# Substitutions in a minibinder against a Sphingomonas metallophosphoesterase

Target sequence: MFGHLLERIDEDLAMRGGGATEVVILGDFIDRGPDSAALVELLRAFDADSGVTVLMGNHEAMAVDALRGGDEAMALWLGNGGGETLESWDVPPAVLDAGDVEAIAAAARDIVPDDAIAWLEALPHYKIVGDYLFVHAGVRPGVPIADQDPRDLLWIRDEFLDSKADHGHFVIHGHSATEQVQERRNRIGIDTGAYWTGRLTALCLEGTDRWLIST

Starting binder: MPIIVLTREQIEELMEQLREEYGIDDFTEFFFGDDDDDDEAIEELKSLSPSELLIELIYEKFFQ

Predicted complex (target, then binder):
């Protein structure tokens, strides 16, 4: 059974001439559905390997701010799906349903594993590989990557999406969902989550070549 | 060197593949546990690094 798995790995490595495939996840993997805690466990395991990079999304930043900060940050996160994430970590539904933000924050900080919070907090906001810049939301046009406001990297929308500026890199991003993958001269937006159609589509990049793989 | 970019929905599908095809429900136990009482099939999966496993799951899902 698993002999085919090992043979395929060997064939893939041979075909690539020894070069390693990299995988990038653009963030925004919590706060929707019942499986956020399990996704964090899975992604944390994958991220431990140097061939995988998990980026911070705006939902992960909200979670960190809520779990490290005060009741305003917790209230914001709860308004954006944080309750489902806390429930996935076994925060009791009765506590969540009561709506007392101070009590929810206390329960969350007691129950959510410290190592999970530390991992989320440490997630990078962007990654550069050659001509590609990977980021959750985008970049502010006209600003070098080193000077970008972290909030823009996680939250920017139309000022980035509508810009024709040369960002210095070709930008691969999520955050702003569309019915189809959007390709522009300066960016690709790969997030189709609000319009999910049951087909899996991944973006593949090699050198200057880009293509979509679908099931 | 290829770079593959995945969205949340694709990671969720790979997670379900681990659950349904391989019976792996507890990822902390699978990746970080010391327990080797699993059958031979699970032991073979554990011989892969996490990135090797992820890449194989991607190829199974997208390339057959």
């Amino acid at each position: 059974m698993f002999g085919h798995l090992l043979e395929r790995i060997d064939e893939d490595l041979a075909m690539r001439g020894g070069g390693a495939t990299e995988v990038v996840i653009l963030g925004d993997f919590i706060d929707r559905g019942p499986d956020s805690a399990a996704l964090v466990e899975l992604l944390r395991a994958f991220d431990a390997d140097s061939g995988v990079t998990v980026l911070m999304g705006n939902h992960e930043a909200m979670a960190v701010d809520a779990l490290r900060g005060g009741d305003e940050a917790m209230a914001l996160w709860l308004g954006n799906g944080g309750g489902e994430t806390l429930e996935s970590w076994d925060v009791p539904p009765a506590v969540l349903d009561a709506g007392d933000v101070e009590a929810i924050a206390a329960a969350a900080r007691d129950i959510v594993p410290d190592d999970a919070i530390a991992w989320l907090e440490a997630l990078p906001h962007y990654k550069i590989v050659g001509d590609y810049l990977f980021v959750h939301a985008g970049v502010r046009p006209g600003v070098p990557i080193a000077d970008q406001d972290p909030r823009d990297l996680l939250w920017i929308r139309d000022e980035f999406l509508d810009s024709k500026a040369d960002h210095g890199h070709f930008v691969i991003h999520g955050h702003s969902a569309t019915e189809q993958v959007q390709e522009r001269r300066n960016r690709i937006g790969i997030d189709t989550g609000a319009y999910w159609t049951g087909r899996l589509t991944a973006l593949c990049l090699e050198g200057t070549d880009r293509w979509l793989i679908s099931t | 060197m290829p770079i593959i970019v995945l969205t949340r929905e694709q990671i969720e599908e790979l997670m379900e593949q681990l659950r349904e095809e391989y019976g792996i429900d507890d990822f902390t136990e699978f990746f970080f546990g010391d327990d080797d009482d699993d059958d031979e099939a699970i032991e073979e999966l554990k011989s892969l690094s996490p990135s090797e496993l992820l890449i194989e799951l991607i190829y199974e899902k997208f390339f057959q």

Every structure and effect on binding reported here was computed rather than measured.

## Helical contacts and the strand beside them

Step 1. Thr28→Ile in the binder was predicted to reduce affinity sharply compared with the starting design, which remained the baseline. In the second helix, Thr28 had hydrogen-bonded to target Glu41, which an isoleucine side chain cannot do. That loss may have contributed, but the variant could not be placed reliably on the target.

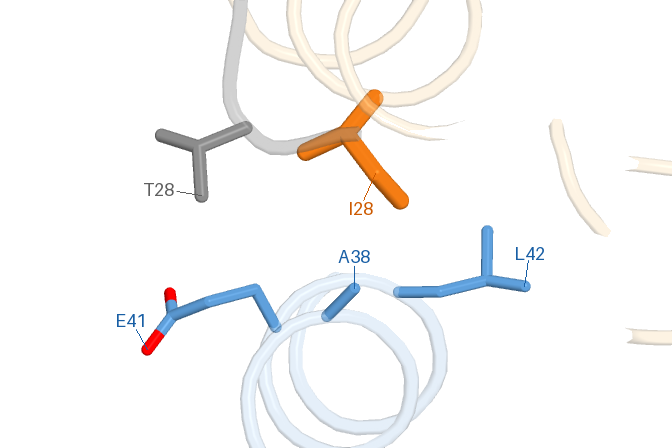
Thr28→Ile, with the old side chain in gray, the new one in orange and target Ala38, Glu41 and Leu42 in blue. Here and below, any dashes link polar atoms that lie close in one sampled model; only those that persist from model to model count as bonds in the text.

Step 2. In the Ser51→Gly variant, predicted recognition of the target improved over the baseline. Ser51, in the fourth helix, had met target Asp49 through packing and both side-chain and backbone hydrogen bonds. Glycine kept only the backbone bond, and binder Met1 gained contact with target Glu22. Removing the side chain perhaps eased the fit against the target's loop. This variant became the baseline.

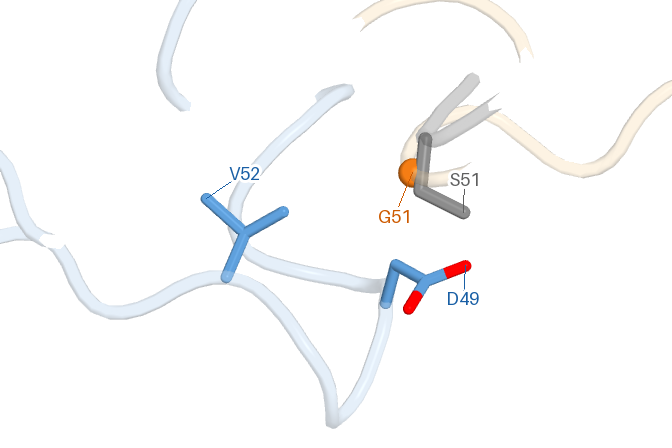
Ser51→Gly beside target Asp49 and Val52.

Step 3. After Arg8→Leu and Glu16→Ser, both in the first helix, the binder showed a large loss in computed affinity, and the pair was dropped. Binder Arg8 had hydrogen-bonded to the backbone of target Phe29, Ile30 and Arg32, despite the like charge of Arg32. Binder Glu16 had lain near the similarly acidic target Asp35. No dependable complex emerged. Leucine's side chain cannot donate hydrogen bonds, a plausible cause that was not isolated.

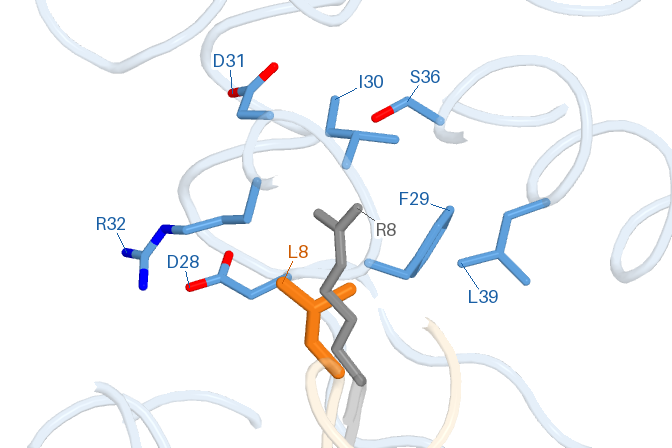
Arg8→Leu near target Phe29, Ile30, Asp31 and Arg32.

Step 4. The binder bearing Ile4→Leu, Val5→Trp and Leu48→Ala was modelled to engage the target far less tightly than the baseline, which stood. In the binder's strand, Ile4 had paired with the backbone of target Glu22 and Val24. Its neighbour Val5 had nestled among target Leu26, Phe134, Ile172, Ile190 and Leu203, while binder Leu48, in a loop, had touched target Ile9. The variant's placement was uncertain. Tryptophan may have overfilled the valine's pocket, though any of the substitutions could have contributed.

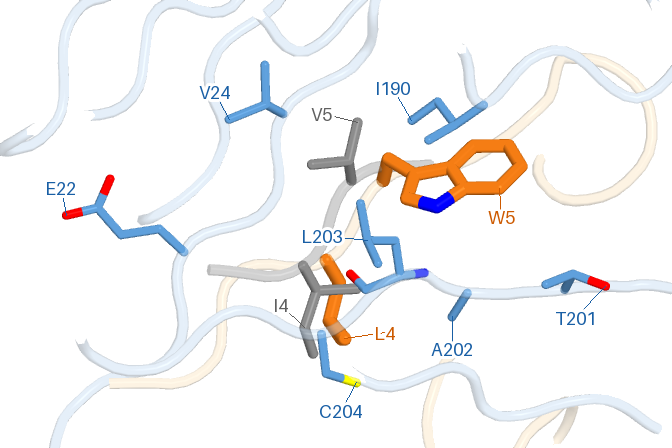
Val5→Trp and Ile4→Leu among target Glu22, Val24, Ile190 and Leu203.

## The first helix and its surroundings

Step 5. With Glu9→Leu and Phe31→Met, the predicted result was a large loss of binding, and neither was kept. Binder Glu9 had formed a salt bridge with target Arg32 and touched Trp196; leucine lay against target Gly193 and Trp196 without the bridge. In the second helix, Phe31 had covered target Leu42, Ala45 and Phe46, whereas methionine reached only Ala45. Both charge pairing and hydrophobic coverage may have mattered.

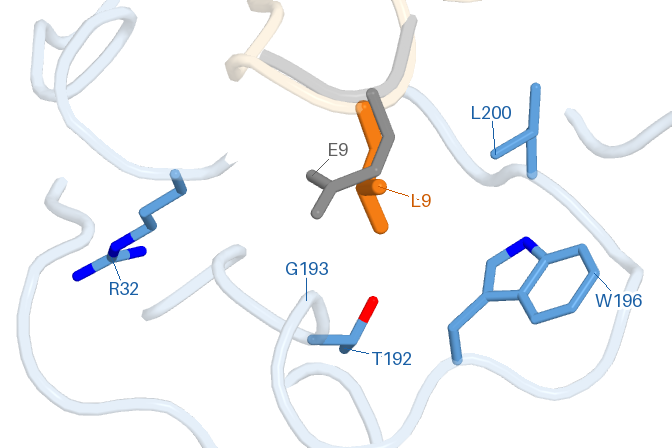
Glu9→Leu near target Arg32, Gly193 and Trp196.

Step 6. Asp38→Tyr was predicted to reduce affinity greatly compared with the baseline and was discarded. Neither residue at this binder loop position held a lasting contact with the target. Elsewhere, binder Glu9 lost its bridge to target Arg32, and binder Lys61 gained contact with target Thr215. The local contacts did not explain the result.

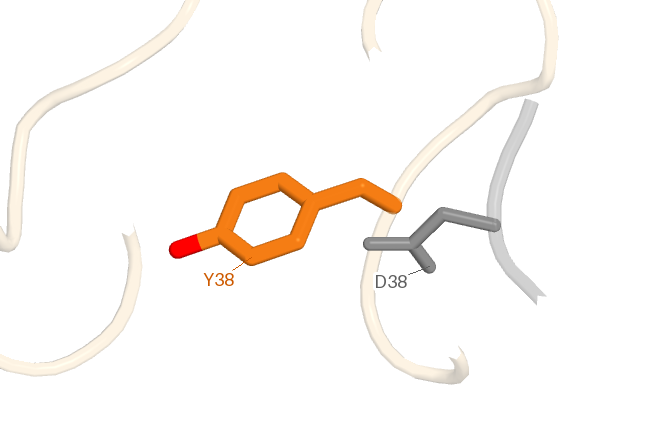
Asp38→Tyr, with no target residue close enough to be drawn.

Step 7. In the variant with Met15→Arg and Ile42→Met, computed recognition was much poorer than in the baseline, which was retained. Binder Met15 had rested on target Asp35, Ala38, Leu39 and Leu42. Arginine formed a salt bridge with Asp35 and kept the leucines but lost Ala38. Binder position 42, in the third helix, let go of target Phe2, and the bridge from binder Glu9 to target Arg32 disappeared. The new charge pair apparently could not offset these changes.

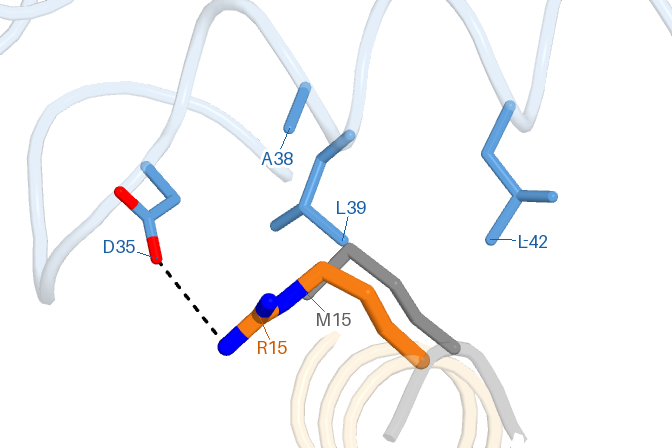
Met15→Arg against target Asp35, Ala38, Leu39 and Leu42.

## The strand and the flanking helices

Step 8. After Ile3→Lys, the binder showed a steep loss in predicted affinity, so isoleucine stayed. This strand residue had packed against target Val129, Phe134 and Leu205. Lysine preserved the backbone pairing with Leu205 and reached target Glu22, but lost Phe134. Binder Met1, Pro2 and Glu56 also lost contacts. A flexible, charged side chain seemed poorly suited to this hydrophobic patch.

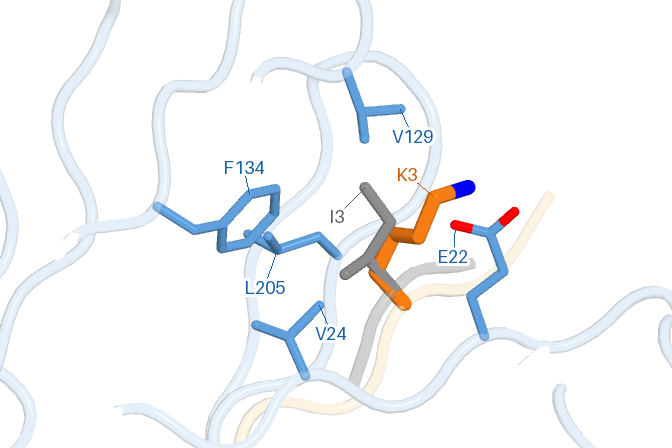
Ile3→Lys among target Glu22, Val129, Phe134 and Leu205.

Step 9. The binder bearing Glu9→Asp, Gln10→Thr and Phe27→Val was expected to engage the target less tightly than the baseline and was set aside. Aspartate kept the bridge to target Arg32. Binder Gln10 had touched target Leu200 and hydrogen-bonded to the Thr201 backbone, whereas threonine only grazed them. Binder Phe27 had spanned target Ala38, Glu41 and Leu42, but valine retained just Leu42. Each side chain became shorter, suggesting that reach mattered, without showing where it mattered most.

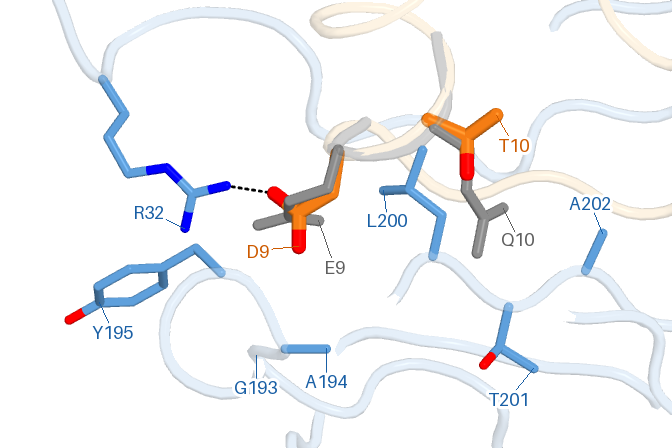
Glu9→Asp and Gln10→Thr near target Arg32, Leu200 and Thr201.

Step 10. When the binder took on Glu60→Trp, the computed result was a loss of binding, and the baseline held. In the fourth helix, Glu60 had lain against target Leu5 and Arg8. Tryptophan kept those contacts and added target His4, while binder Glu9 lost its bridge to target Arg32. That loss, or removing an acid near target Arg8, may have outweighed the extra packing.

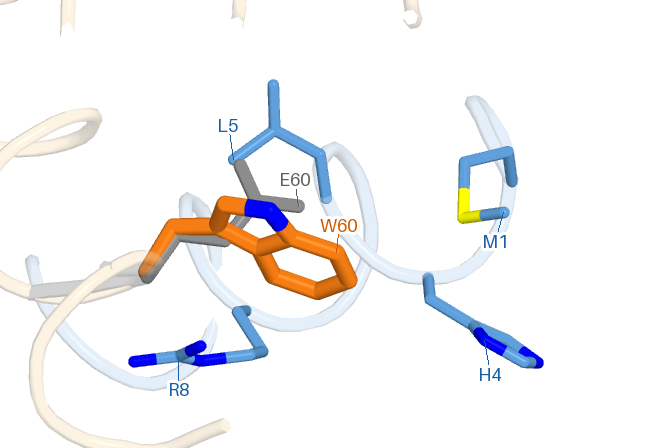
Glu60→Trp beside target His4, Leu5 and Arg8.

Step 11. Ile3→Tyr with Arg8→Met was predicted to reduce affinity severely, and neither was carried forward. The variant had no trustworthy bound arrangement. Tyrosine may have crowded the isoleucine's site at target Val129, Phe134 and Leu205. Methionine, like leucine earlier, could not reproduce the arginine's hydrogen bonds to the target backbone. The two effects could not be separated.

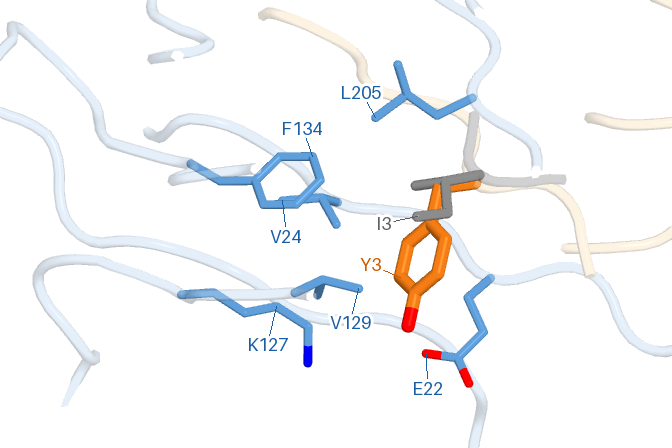
Ile3→Tyr near target Val129, Phe134 and Leu205.

Step 12. In the variant with Ile3→Thr, Glu21→Ile and Ile58→Tyr, modelled recognition was far poorer, leaving the baseline unchanged. Threonine kept the strand pairing but packed only against target Phe134. Binder position 21, in the first helix, lost its faint contact with target Met1 and Phe2. In the fourth helix, position 58 moved from target Val23 to Leu6 and Glu7, and the whole binder shifted. Thinner strand packing and the bulkier tyrosine were both plausible causes.

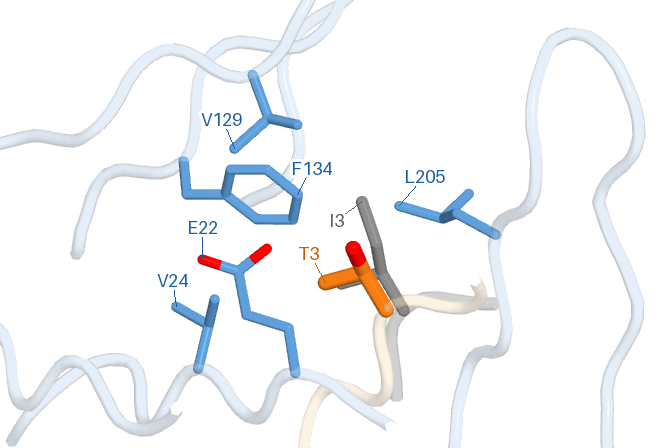
Ile3→Thr beside target Val129, Phe134 and Leu205.

## The rim and the central strand pairing

Step 13. After Glu13→Ala and Phe32→Tyr, the binder showed a gain in predicted affinity and became the baseline. Binder Glu13 had packed against target Leu200, and binder Phe32, in the second helix, against target Ala45. Both replacements only brushed those partners, while binder Lys61 gained contact with target Thr215. Removing a charge beside a leucine may have helped, but the contacts offered no clear explanation.

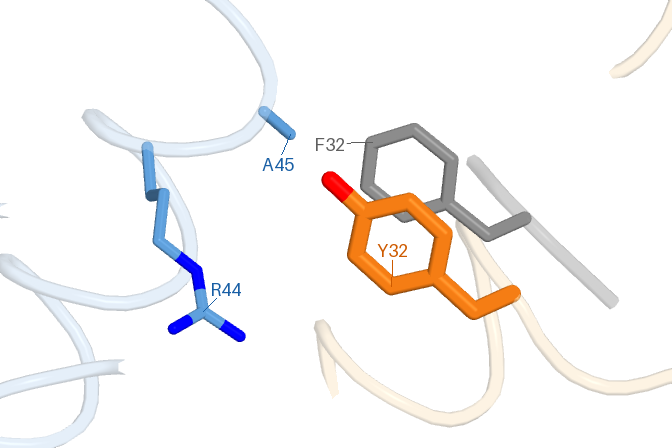
Phe32→Tyr beside target Arg44 and Ala45.

Step 14. The binder bearing Pro2→Ile and Leu54→Val was computed to engage the target less tightly than this baseline and was not kept. Just before the strand, isoleucine added backbone bonding to target Ala20 but gave up the proline's packing on target Thr21. In the fourth helix, Leu54 had contacted target Val23, Phe46 and Val52, whereas valine reached only Phe46. Binder Ile58 also lost target Val23. The lost packing probably outweighed the added bonding.

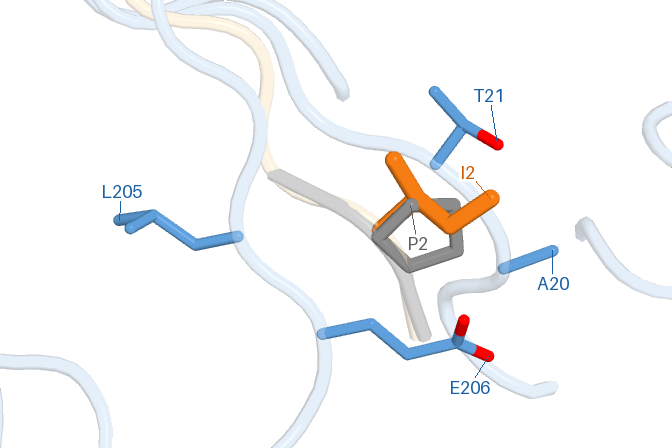
Pro2→Ile near target Ala20, Thr21 and Glu206.

Step 15. With Glu16→Gln, Lys61→Val and Gln64→Met, the predicted result was improved binding, and all three entered the baseline. Glutamine removed a like charge near target Asp35. Binder Lys61, in the fourth helix, had leaned on target Thr215, while valine only skimmed it and Leu200. The binder's terminal position 64 made no persistent contact before or after. Binder Ile3 and Phe63 gained contacts with target Glu22 and Ile9, respectively. Relief of repulsion was plausible, although no substitution was tested alone.

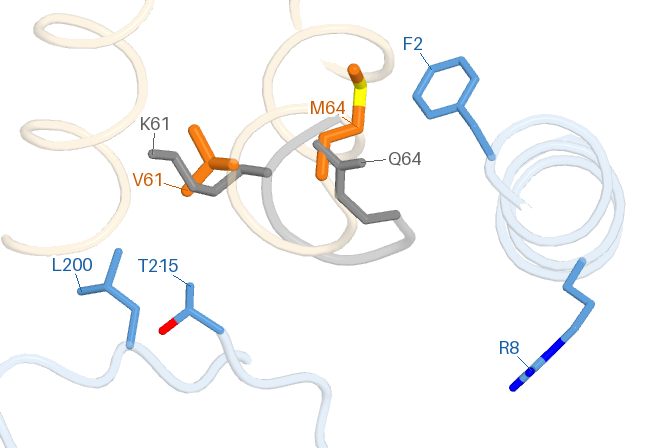
Lys61→Val and Gln64→Met with target Phe2, Arg8, Leu200 and Thr215.

Step 16. Leu6→Trp with Ala13→Leu was predicted to reduce affinity heavily compared with the baseline, and both were rejected. In the strand, binder Leu6 had packed against target Val23 and paired with the backbone of Val24 and Leu26. Binder Ala13 had scarcely reached target Leu200. The variant settled into no convincing position. Tryptophan's bulk may have disrupted the strand pairing, though a cost from the new leucine could not be excluded.

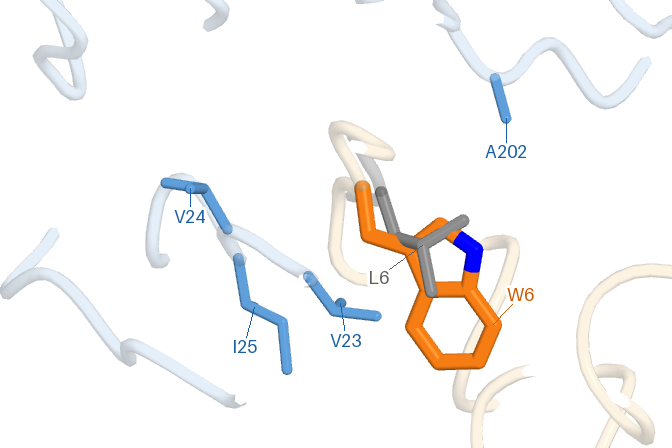
Leu6→Trp among target Val23, Val24, Ile25 and Ala202.

## The whole interface

The best design came from step 15 and carried Glu13→Ala, Glu16→Gln, Phe32→Tyr, Ser51→Gly, Lys61→Val and Gln64→Met. Its predicted binding was far better than that of the start, and its interface was modelled with confidence.

Final binder: MPIIVLTREQIEALMQQLREEYGIDDFTEFFYGDDDDDDEAIEELKSLSPGELLIELIYEVFFM

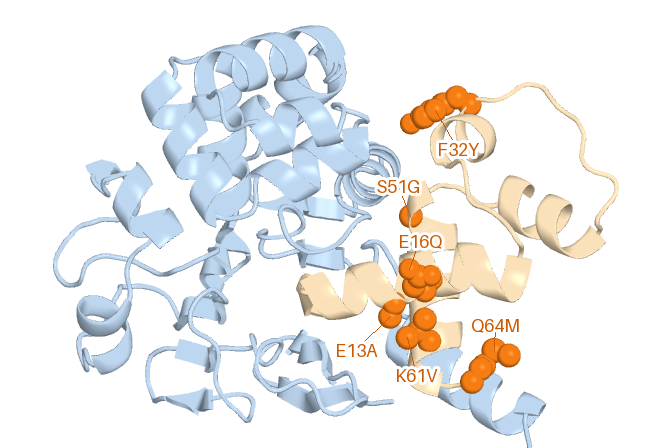
The final complex, with the target in pale blue, the binder in pale orange and side chains that differ from the start as orange spheres.

The predictions favored a binder strand paired with the backbones of target Glu22, Val24, Leu26, Leu203 and Leu205, with aliphatic side chains at binder Ile3, Val5 and Leu6. In the first helix, they favored Arg8 for hydrogen bonds to the target backbone, Glu9 for a salt bridge to target Arg32, and Gln10 for its reach to target Thr201. Sizeable hydrophobic residues at binder Met15, Phe27, Phe31 and Leu54 covered the target helix from Ala38 to Phe46. Binder Phe62, never varied, covered the patch around target Leu200 and Ile213.

Predicted gains came with glycine at binder position 51 and with grouped substitutions that removed charges at positions 13, 16 and 61. Lysine at binder position 3, isoleucine at 28, tyrosine at 38 and tryptophan at 60 were each disfavored alone. Less certainly, because they came in combinations, the predictions argued against putting bulky aromatics in the strand, replacing binder Arg8, placing a charge at position 15 or shortening the side chains that carried the interface.